# Substitutions in a minibinder against bacterial acylphosphatase

Target, bacterial acylphosphatase: MISAHILLGGIVQGVGFRWFVRREADRLGLTGTVKNLADGSVEIHVEGEREVIDDFVELLKVGNGFSRVDSCRLNLSDDLRGYKEFKILLTGY

Starting minibinder: SPSAAFYIDVAHDLADDAKVGPVKLSKMQRKRLKRSVKELKKYLKKNPNDKENREILKIAEGMLR

In silico complex, binder last:
Amino acid sequence: MISAHILLGGIVQGVGFRWFVRREADRLGLTGTVKNLADGSVEIHVEGEREVIDDFVELLKVGNGFSRVDSCRLNLSDDLRGYKEFKILLTGY
Amino acid sequence: SPSAAFYIDVAHDLADDAKVGPVKLSKMQRKRLKRSVKELKKYLKKNPNDKENREILKIAEGMLR
């Protein structure tokens, strides 16, 4: 169990991407959050097994057919928040 | 080619943004949202008691007006 902080840039807002992220996280048994940032990027906090998180990141880079990921920043940590589900956040611009 | 589920995701994503404030749709977003409405109507015909998706359809239709 590790945590990851993921910042994705490109065409990632207004294209169904947050709902795609939650669907993939739920399918993979990952917990955390996703939200749109004011600069047009998407911010993800996710917890799970390292190999599953790596697979998740690759799925997000491929996207849903509407998105285009131009940048990905990934920071790993052993500090767990203890997320119980994967949620889309509508606040915190 | 994106699936019906991905078009429904677009409607949810844009409707969520509309709950926070006014949304200006690009030409491409408008085109996709029109398709999303079509897919939501198909889904709701088979799932008439899905209150969440019925609400999303209403918001999406309002955004296209």
């Amino acid at each position: 169990m590790i945590s990851a902080h993921i910042l994705l840039g490109g065409i990632v807002q207004g294209v169904g991407f947050r709902w795609f992220v939650r669907r993939e996280a739920d399918r993979l048994g990952l917990t955390g959050t996703v939200k749109n940032l004011a600069d047009g990027s998407v911010e993800i906090h996710v917890e799970g097994e390292r190999e599953v998180i790596d697979d998740f990141v690759e799925l997000l880079k491929v996207g849903n057919g509407f998105s285009r990921v131009d940048s990905c920043r990934l920071n790993l940590s052993d500090d767990l928040r203890g997320y119980k589900e994967f949620k889309i956040l509508l606040t915190g611009y | 080619s994106p699936s019906a589920a991905f078009y429904i995701d677009v409607a949810h994503d844009l409707a969520d943004d509309a709950k926070v404030g006014p949304v200006k749709l690009s030409k491409m977003q408008r085109k996709r949202l029109k398709r999303s409405v079509k897919e939501l109507k198909k889904y709701l015909k088979k799932n008439p008691n899905d209150k969440e998706n019925r609400e999303i359809l209403k918001i999406a239709e309002g955004m296209l007006r």

All structures and changes in binding below come from computation, not experiment.

## 1. A5D and F6E

The binder with A5D and F6E is predicted to outbind the starting design and becomes the running best. In binder helix 1, F6 rests against target F20 and N64, whereas E6 meets N64 and F66 and hydrogen-bonds to the G65 backbone. Binder A5 grazes target R23, while D5 has no stable partner. The new hydrogen bond may outweigh contacts lost with target Y93 and G14, but neither substitution is tested alone.

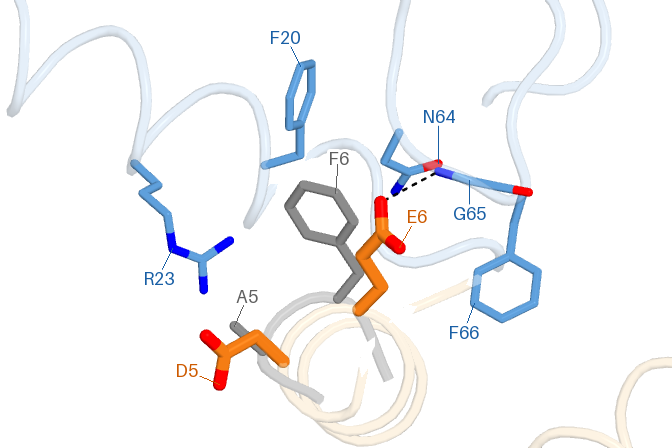
F6E and A5D, with old side chains in gray, new ones in orange, and target F20, R23, N64, G65 and F66 in blue. These views use one predicted model apiece and draw its polar contacts as dashes; the discussion ignores those that don't recur across predictions.

## 2. D17E and Q29D

The variant carrying D17E and Q29D has far weaker predicted binding than the running best. Binder D17 forms a salt bridge with target R18, and Q29, in binder helix 2, brushes target G14. The variant cannot be placed reliably on the target, so the cause remains unresolved.

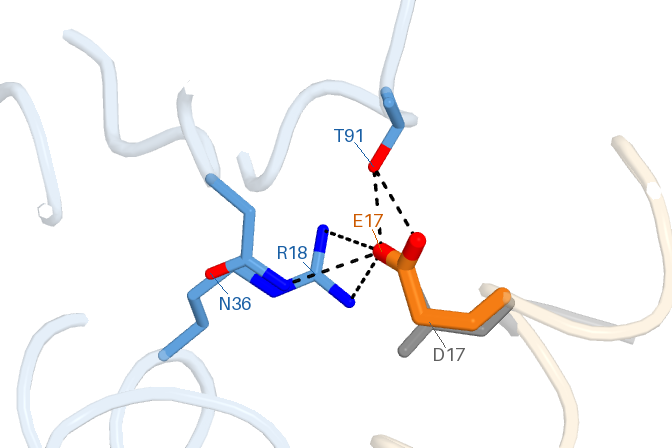
D17E with target R18, N36 and T91.

## 3. D16R and E52R

For D16R with E52R, the model expects binding to fall sharply. Binder D16 hydrogen-bonds to target W19 and touches L90, while E52, in binder helix 3, only skims W19. No dependable bound arrangement emerges afterward. Two charge reversals may be unfavorable near target R18.

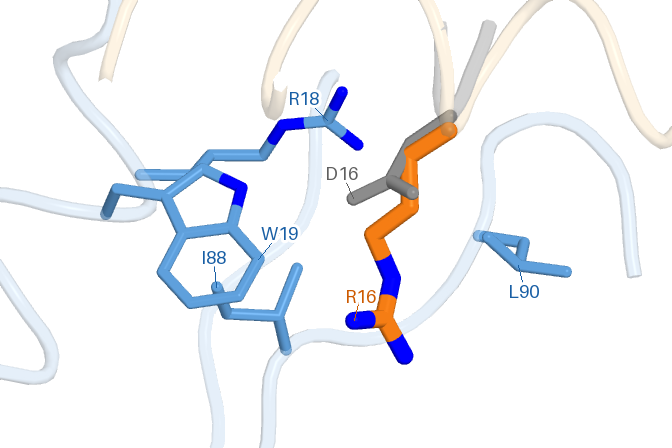
D16R with target R18, W19, I88 and L90.

## 4. H12I and D16Y

The binder with H12I and D16Y is predicted to match the running best, which is retained. Binder I12 lies against target W19 as histidine does, and Y16 keeps contact with target W19 and L90 without the aspartate's hydrogen bond. This patch appears to accept quite different side chains.

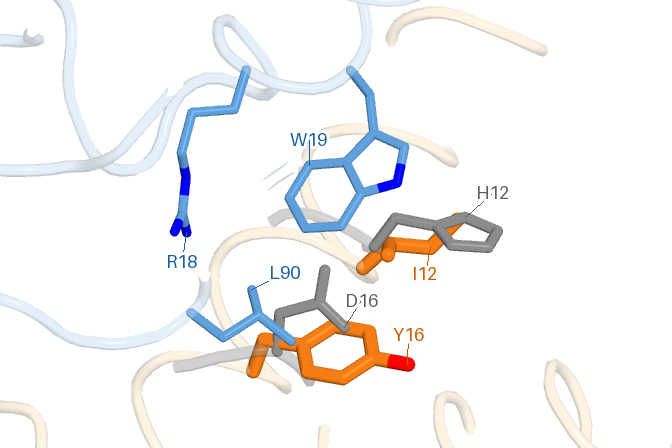
D16Y and H12I with target R18, W19 and L90.

## 5. D16E

The D16E variant has stronger predicted binding than the running best and replaces it. Binder E16 gives up the hydrogen bond to target W19 and instead lies against both W19 and L90. Binder D13 gains packing with target G14 and W19 while losing hydrogen bonds to F17 and R18. The extra methylene may let helix 1 settle more favorably against the tryptophan.

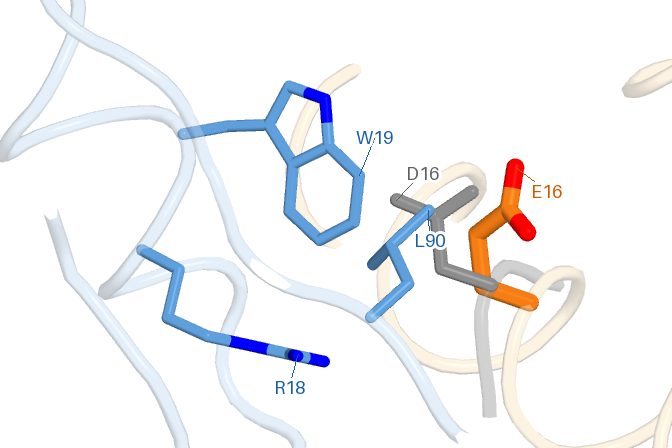
D16E with target R18, W19 and L90.

## 6. H12K

For H12K, the model expects binding to hold, and the running best is unchanged. Both side chains rest on target W19, suggesting that lysine's aliphatic stem can stand in for the histidine ring.

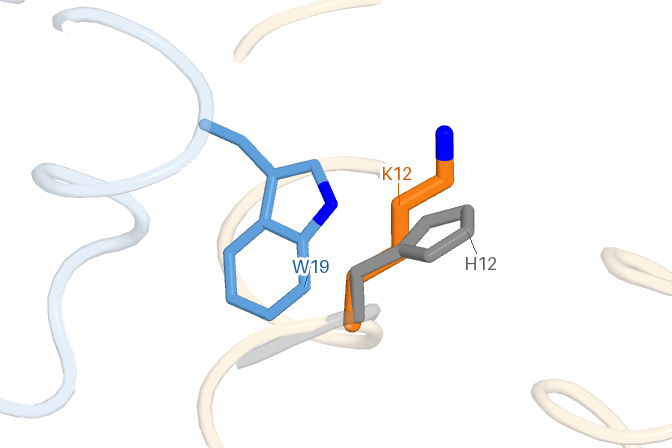
H12K with target W19.

## 7. E16Q

The binder with E16Q is predicted to match the running best, so E16 stays. Glutamine preserves the contacts with target W19 and L90. Because it is neutral but similar in length, glutamate's advantage over aspartate probably reflects reach, with little need for the charge.

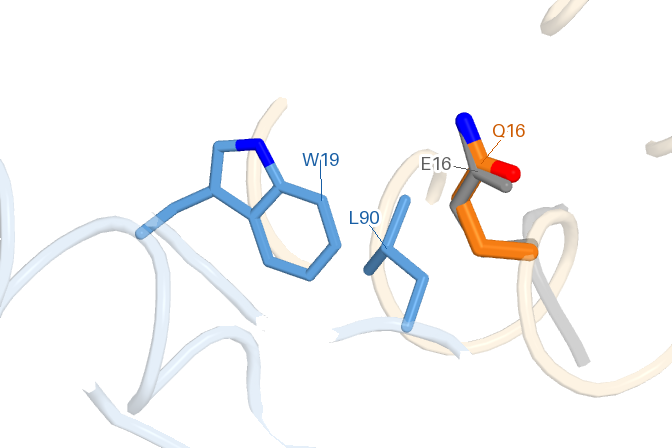
E16Q with target W19 and L90.

## 8. H12K and M63R

With H12K and M63R together, computed binding is far weaker than that of the running best. Binder K12 still touches target W19, and position 63, in binder helix 3, has no persistent target contact before or after. Since H12K alone is neutral, the result implicates the addition of M63R. The contacts offer no explanation, although arginine could disturb the binder's own fold.

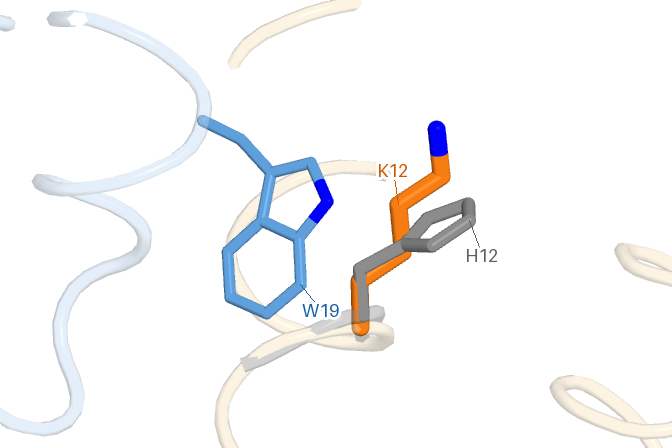
H12K with target W19.

## 9. D13Y and R32Y

For D13Y with R32Y, the model expects a steep fall in binding. Binder D13 hydrogen-bonds to the backbone of target G14, V15 and G16 and pairs with R18, while binder R32 leans on target F66. The variant's position on the target is uncertain. Loss of the aspartate network is a plausible cause, though R32Y may contribute.

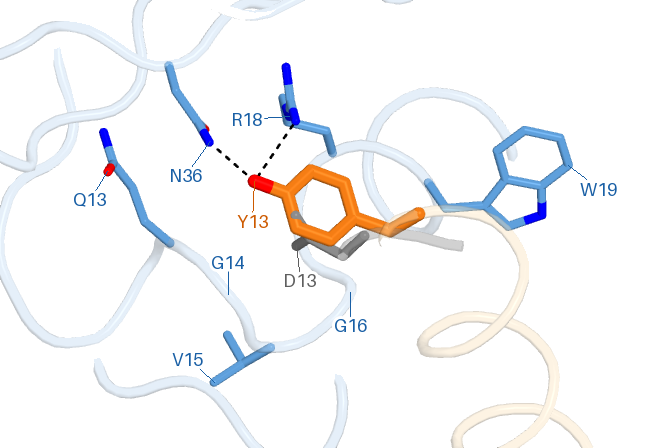
D13Y with target G14, V15, G16, R18 and W19.

## 10. E6Y

The binder with E6Y is predicted to equal the running best and is not carried forward. Tyrosine trades the target G65 hydrogen bond and F66 contact for packing against F20, while keeping N64. Binder Q29 also regains a hydrogen bond to the target G14 backbone. These exchanges apparently balance.

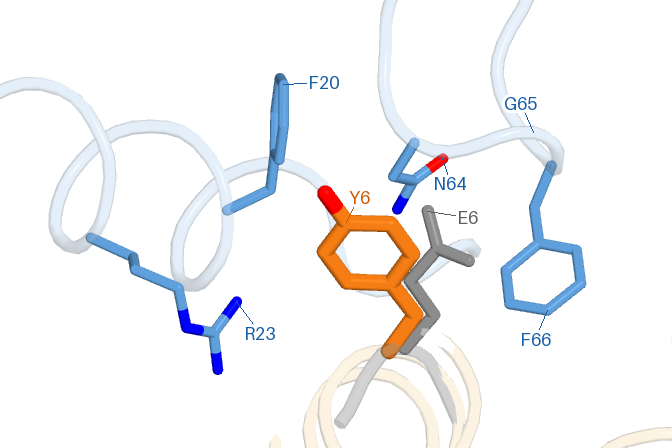
E6Y with target F20, R23, N64, G65 and F66.

## 11. D13L

The D13L variant has far weaker predicted binding than the running best, and no reliable bound structure emerges. Leucine resembles aspartate in shape but can neither accept hydrogen bonds from the target G14–G16 backbone nor pair with target R18. This single substitution suggests that the carboxylate anchors the interface.

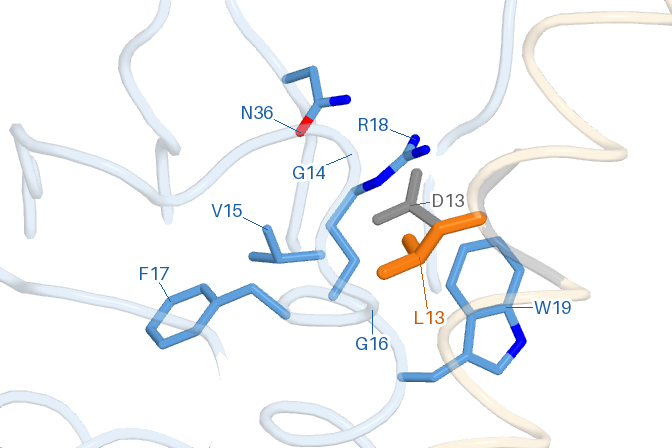
D13L, superimposed on the earlier design's pose, with target G14, V15, G16, F17 and R18.

## 12. D9Y and E16R

For D9Y with E16R, the model expects binding to fall substantially. Binder Y9 keeps the contacts of D9 with target G16 and W19 and adds packing against F20 and R23, but the D9 salt bridge to R23 disappears. Binder E6 takes up that bridge and releases target G65. Binder R16 still meets target W19 and L90. Removing two acids near target arginines may cost more than the added packing returns.

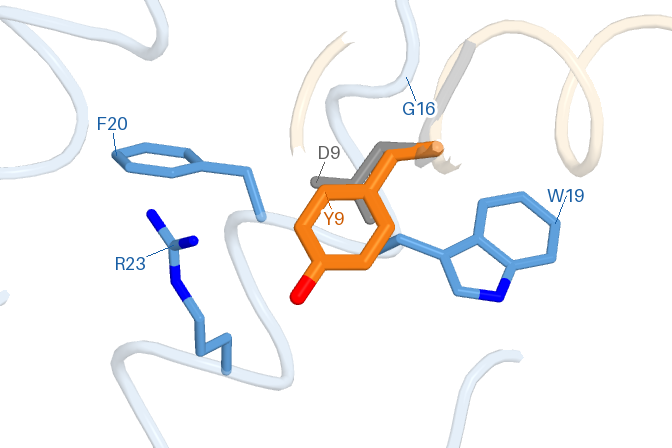
D9Y with target G16, W19, F20 and R23.

## 13. E6K and Q29R

The binder with E6K and Q29R is predicted to outbind the running best, and both substitutions are carried forward. Binder K6 retains target F66 but loses N64 and G65. Where binder Q29 hardly reaches target G14, the longer R29 hydrogen-bonds to the target Q13 backbone. Binder D5 also gains a salt bridge with target R23. Either new interaction could contribute, and the two substitutions cannot be credited separately.

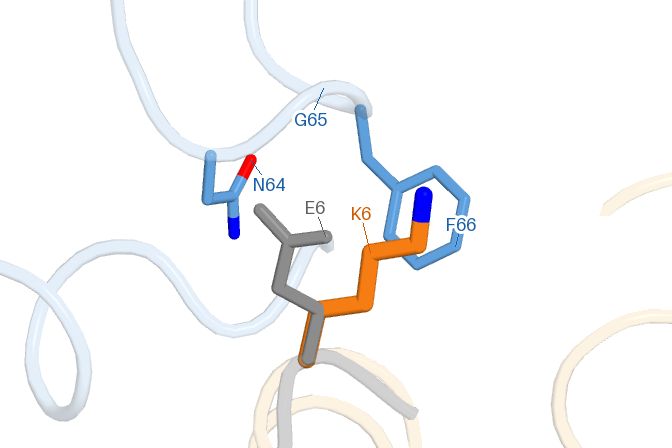
E6K with target N64, G65 and F66.

## 14. L14Y and V20I

The variant carrying L14Y and V20I has much weaker modelled binding than the running best. Binder Y14 sits against target G14 as leucine does, and I20 reaches target Y93, whereas V20 only grazes T91. Binder D13 loses its hydrogen bond to target G14, suggesting a disturbed anchor, though either substitution could be responsible.

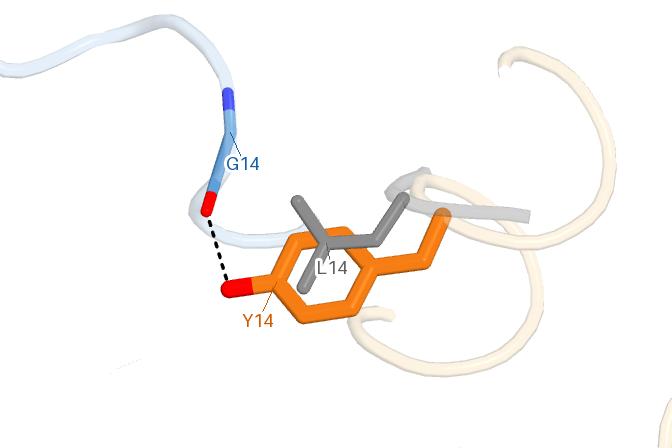
L14Y with target G14.

## 15. L14W and E16N

For L14W with E16N, the model expects a large drop in binding. Binder W14 replaces leucine's packing with a hydrogen bond to the target G14 backbone, while binder D13 loses both its bond and its packing there. Binder N16 keeps target W19 and L90. Crowding at position 14 and shorter reach at position 16 may both matter.

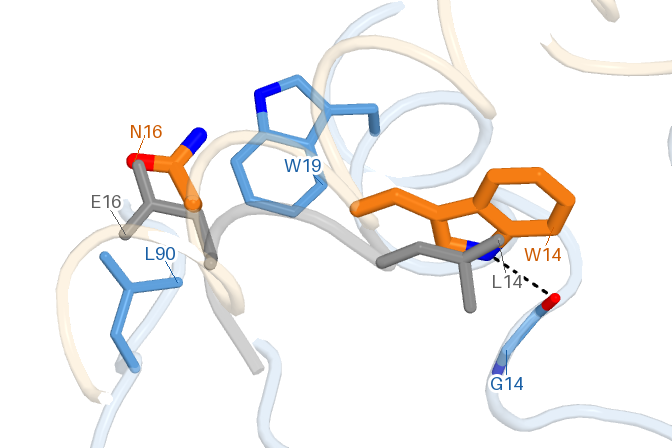
E16N and L14W with target G14, W19 and L90.

## 16. D13M

Predicted binding of the D13M variant is far weaker than that of the running best. Methionine lies along target G14, V15, G16 and W19 but makes none of aspartate's hydrogen bonds or its salt bridge. Binder D17 also loses target R18, and binder V10 and L14 lose their contacts with the loop. As with D13L, nonpolar bulk appears unable to replace the carboxylate.

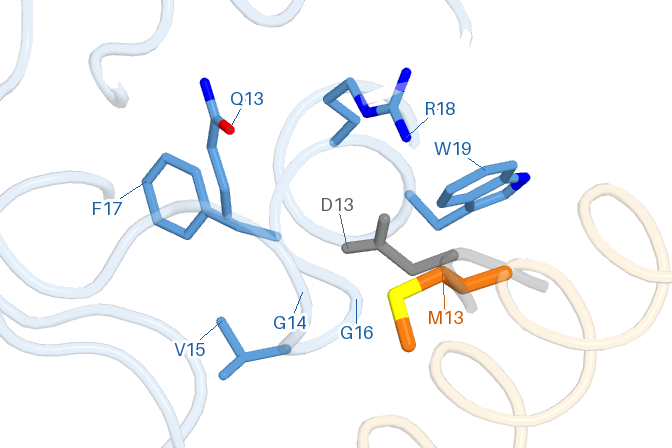
D13M with target Q13 through W19.

## 17. L14Y

The binder with L14Y alone is predicted to underperform the running best by a wide margin, so this substitution is harmful even without V20I. Tyrosine keeps the packing against target G14 and adds a hydrogen bond to its backbone, but binder D13 again loses its own bond there. That loss accompanies every aromatic replacement at position 14, suggesting that a large ring disrupts the neighboring anchor.

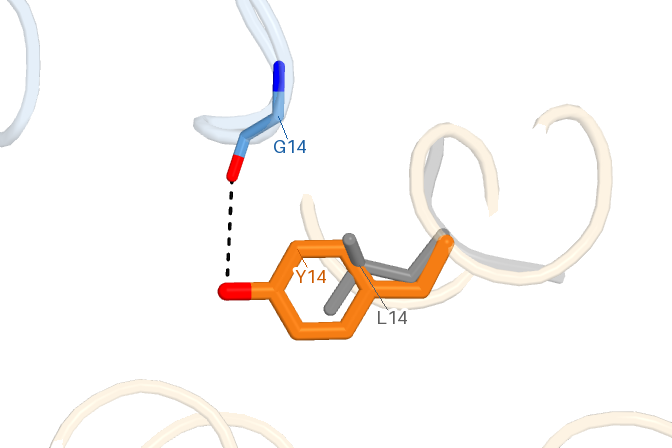
L14Y with target G14.

## 18. D5E

For D5E, the model expects binding to hold, and D5 is kept. Both acids lie against target R23 and form a salt bridge with it, so the flexible arginine seems to accommodate either length.

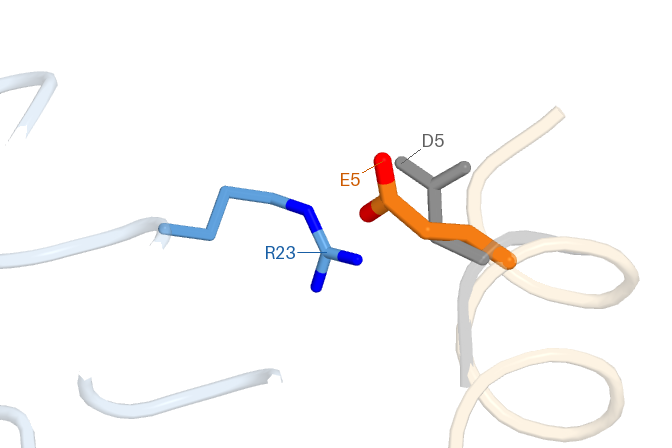
D5E with target R23.

## 19. D9N and L14Q

The binder with D9N and L14Q is predicted to fall far short of the running best. Binder N9 keeps target W19 but loses G16 and the R23 salt bridge. Binder Q14 retains packing with target G14 and adds a hydrogen bond to its backbone. Losing the charge at position 9 may be costly, consistent with the D9Y variant, but L14Q could also be responsible.

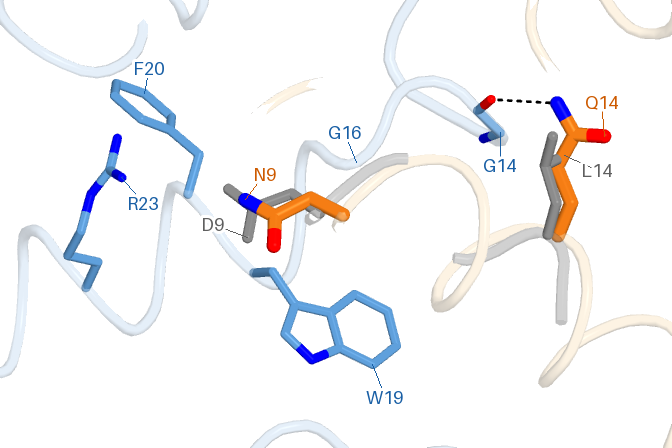
D9N and L14Q with target G14, G16, W19, F20 and R23.

## Final design and target preferences

The best design overall is variant 13, which carries A5D, F6K, D16E and Q29R relative to the start. It is predicted to bind far better than the starting design, with a confidently modelled interface.

Final sequence: SPSADKYIDVAHDLAEDAKVGPVKLSKMRRKRLKRSVKELKKYLKKNPNDKENREILKIAEGMLR

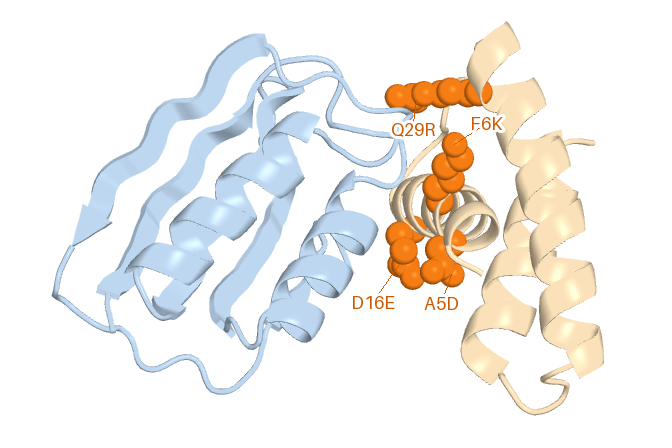
The final complex, with the target in pale blue, the binder in pale orange and side chains that differ from the start as orange spheres.

The predictions favor an acidic face on binder helix 1, centered on D13, whose carboxylate engages the target G14–G16 backbone and R18. Binder D17 also pairs with target R18, and binder D5 and D9 with target R23, although the individual value of these flanking charges is not isolated. Against target W19 and L90, binder position 16 does best with glutamate or glutamine, while position 12 accepts several side chains that lie on W19. Binder Y7, V10 and R32 cover target F66 alongside the more tolerant position 6, where lysine is favored together with an R29 that reaches the target Q13 backbone.

The predictions argue against nonpolar replacements for binder D13, aromatic rings in place of L14, arginine at position 63, and paired substitutions that strip acids from the binding face. They favor preserving the aspartate anchor and the leucine beside it over adding new contacts at their expense.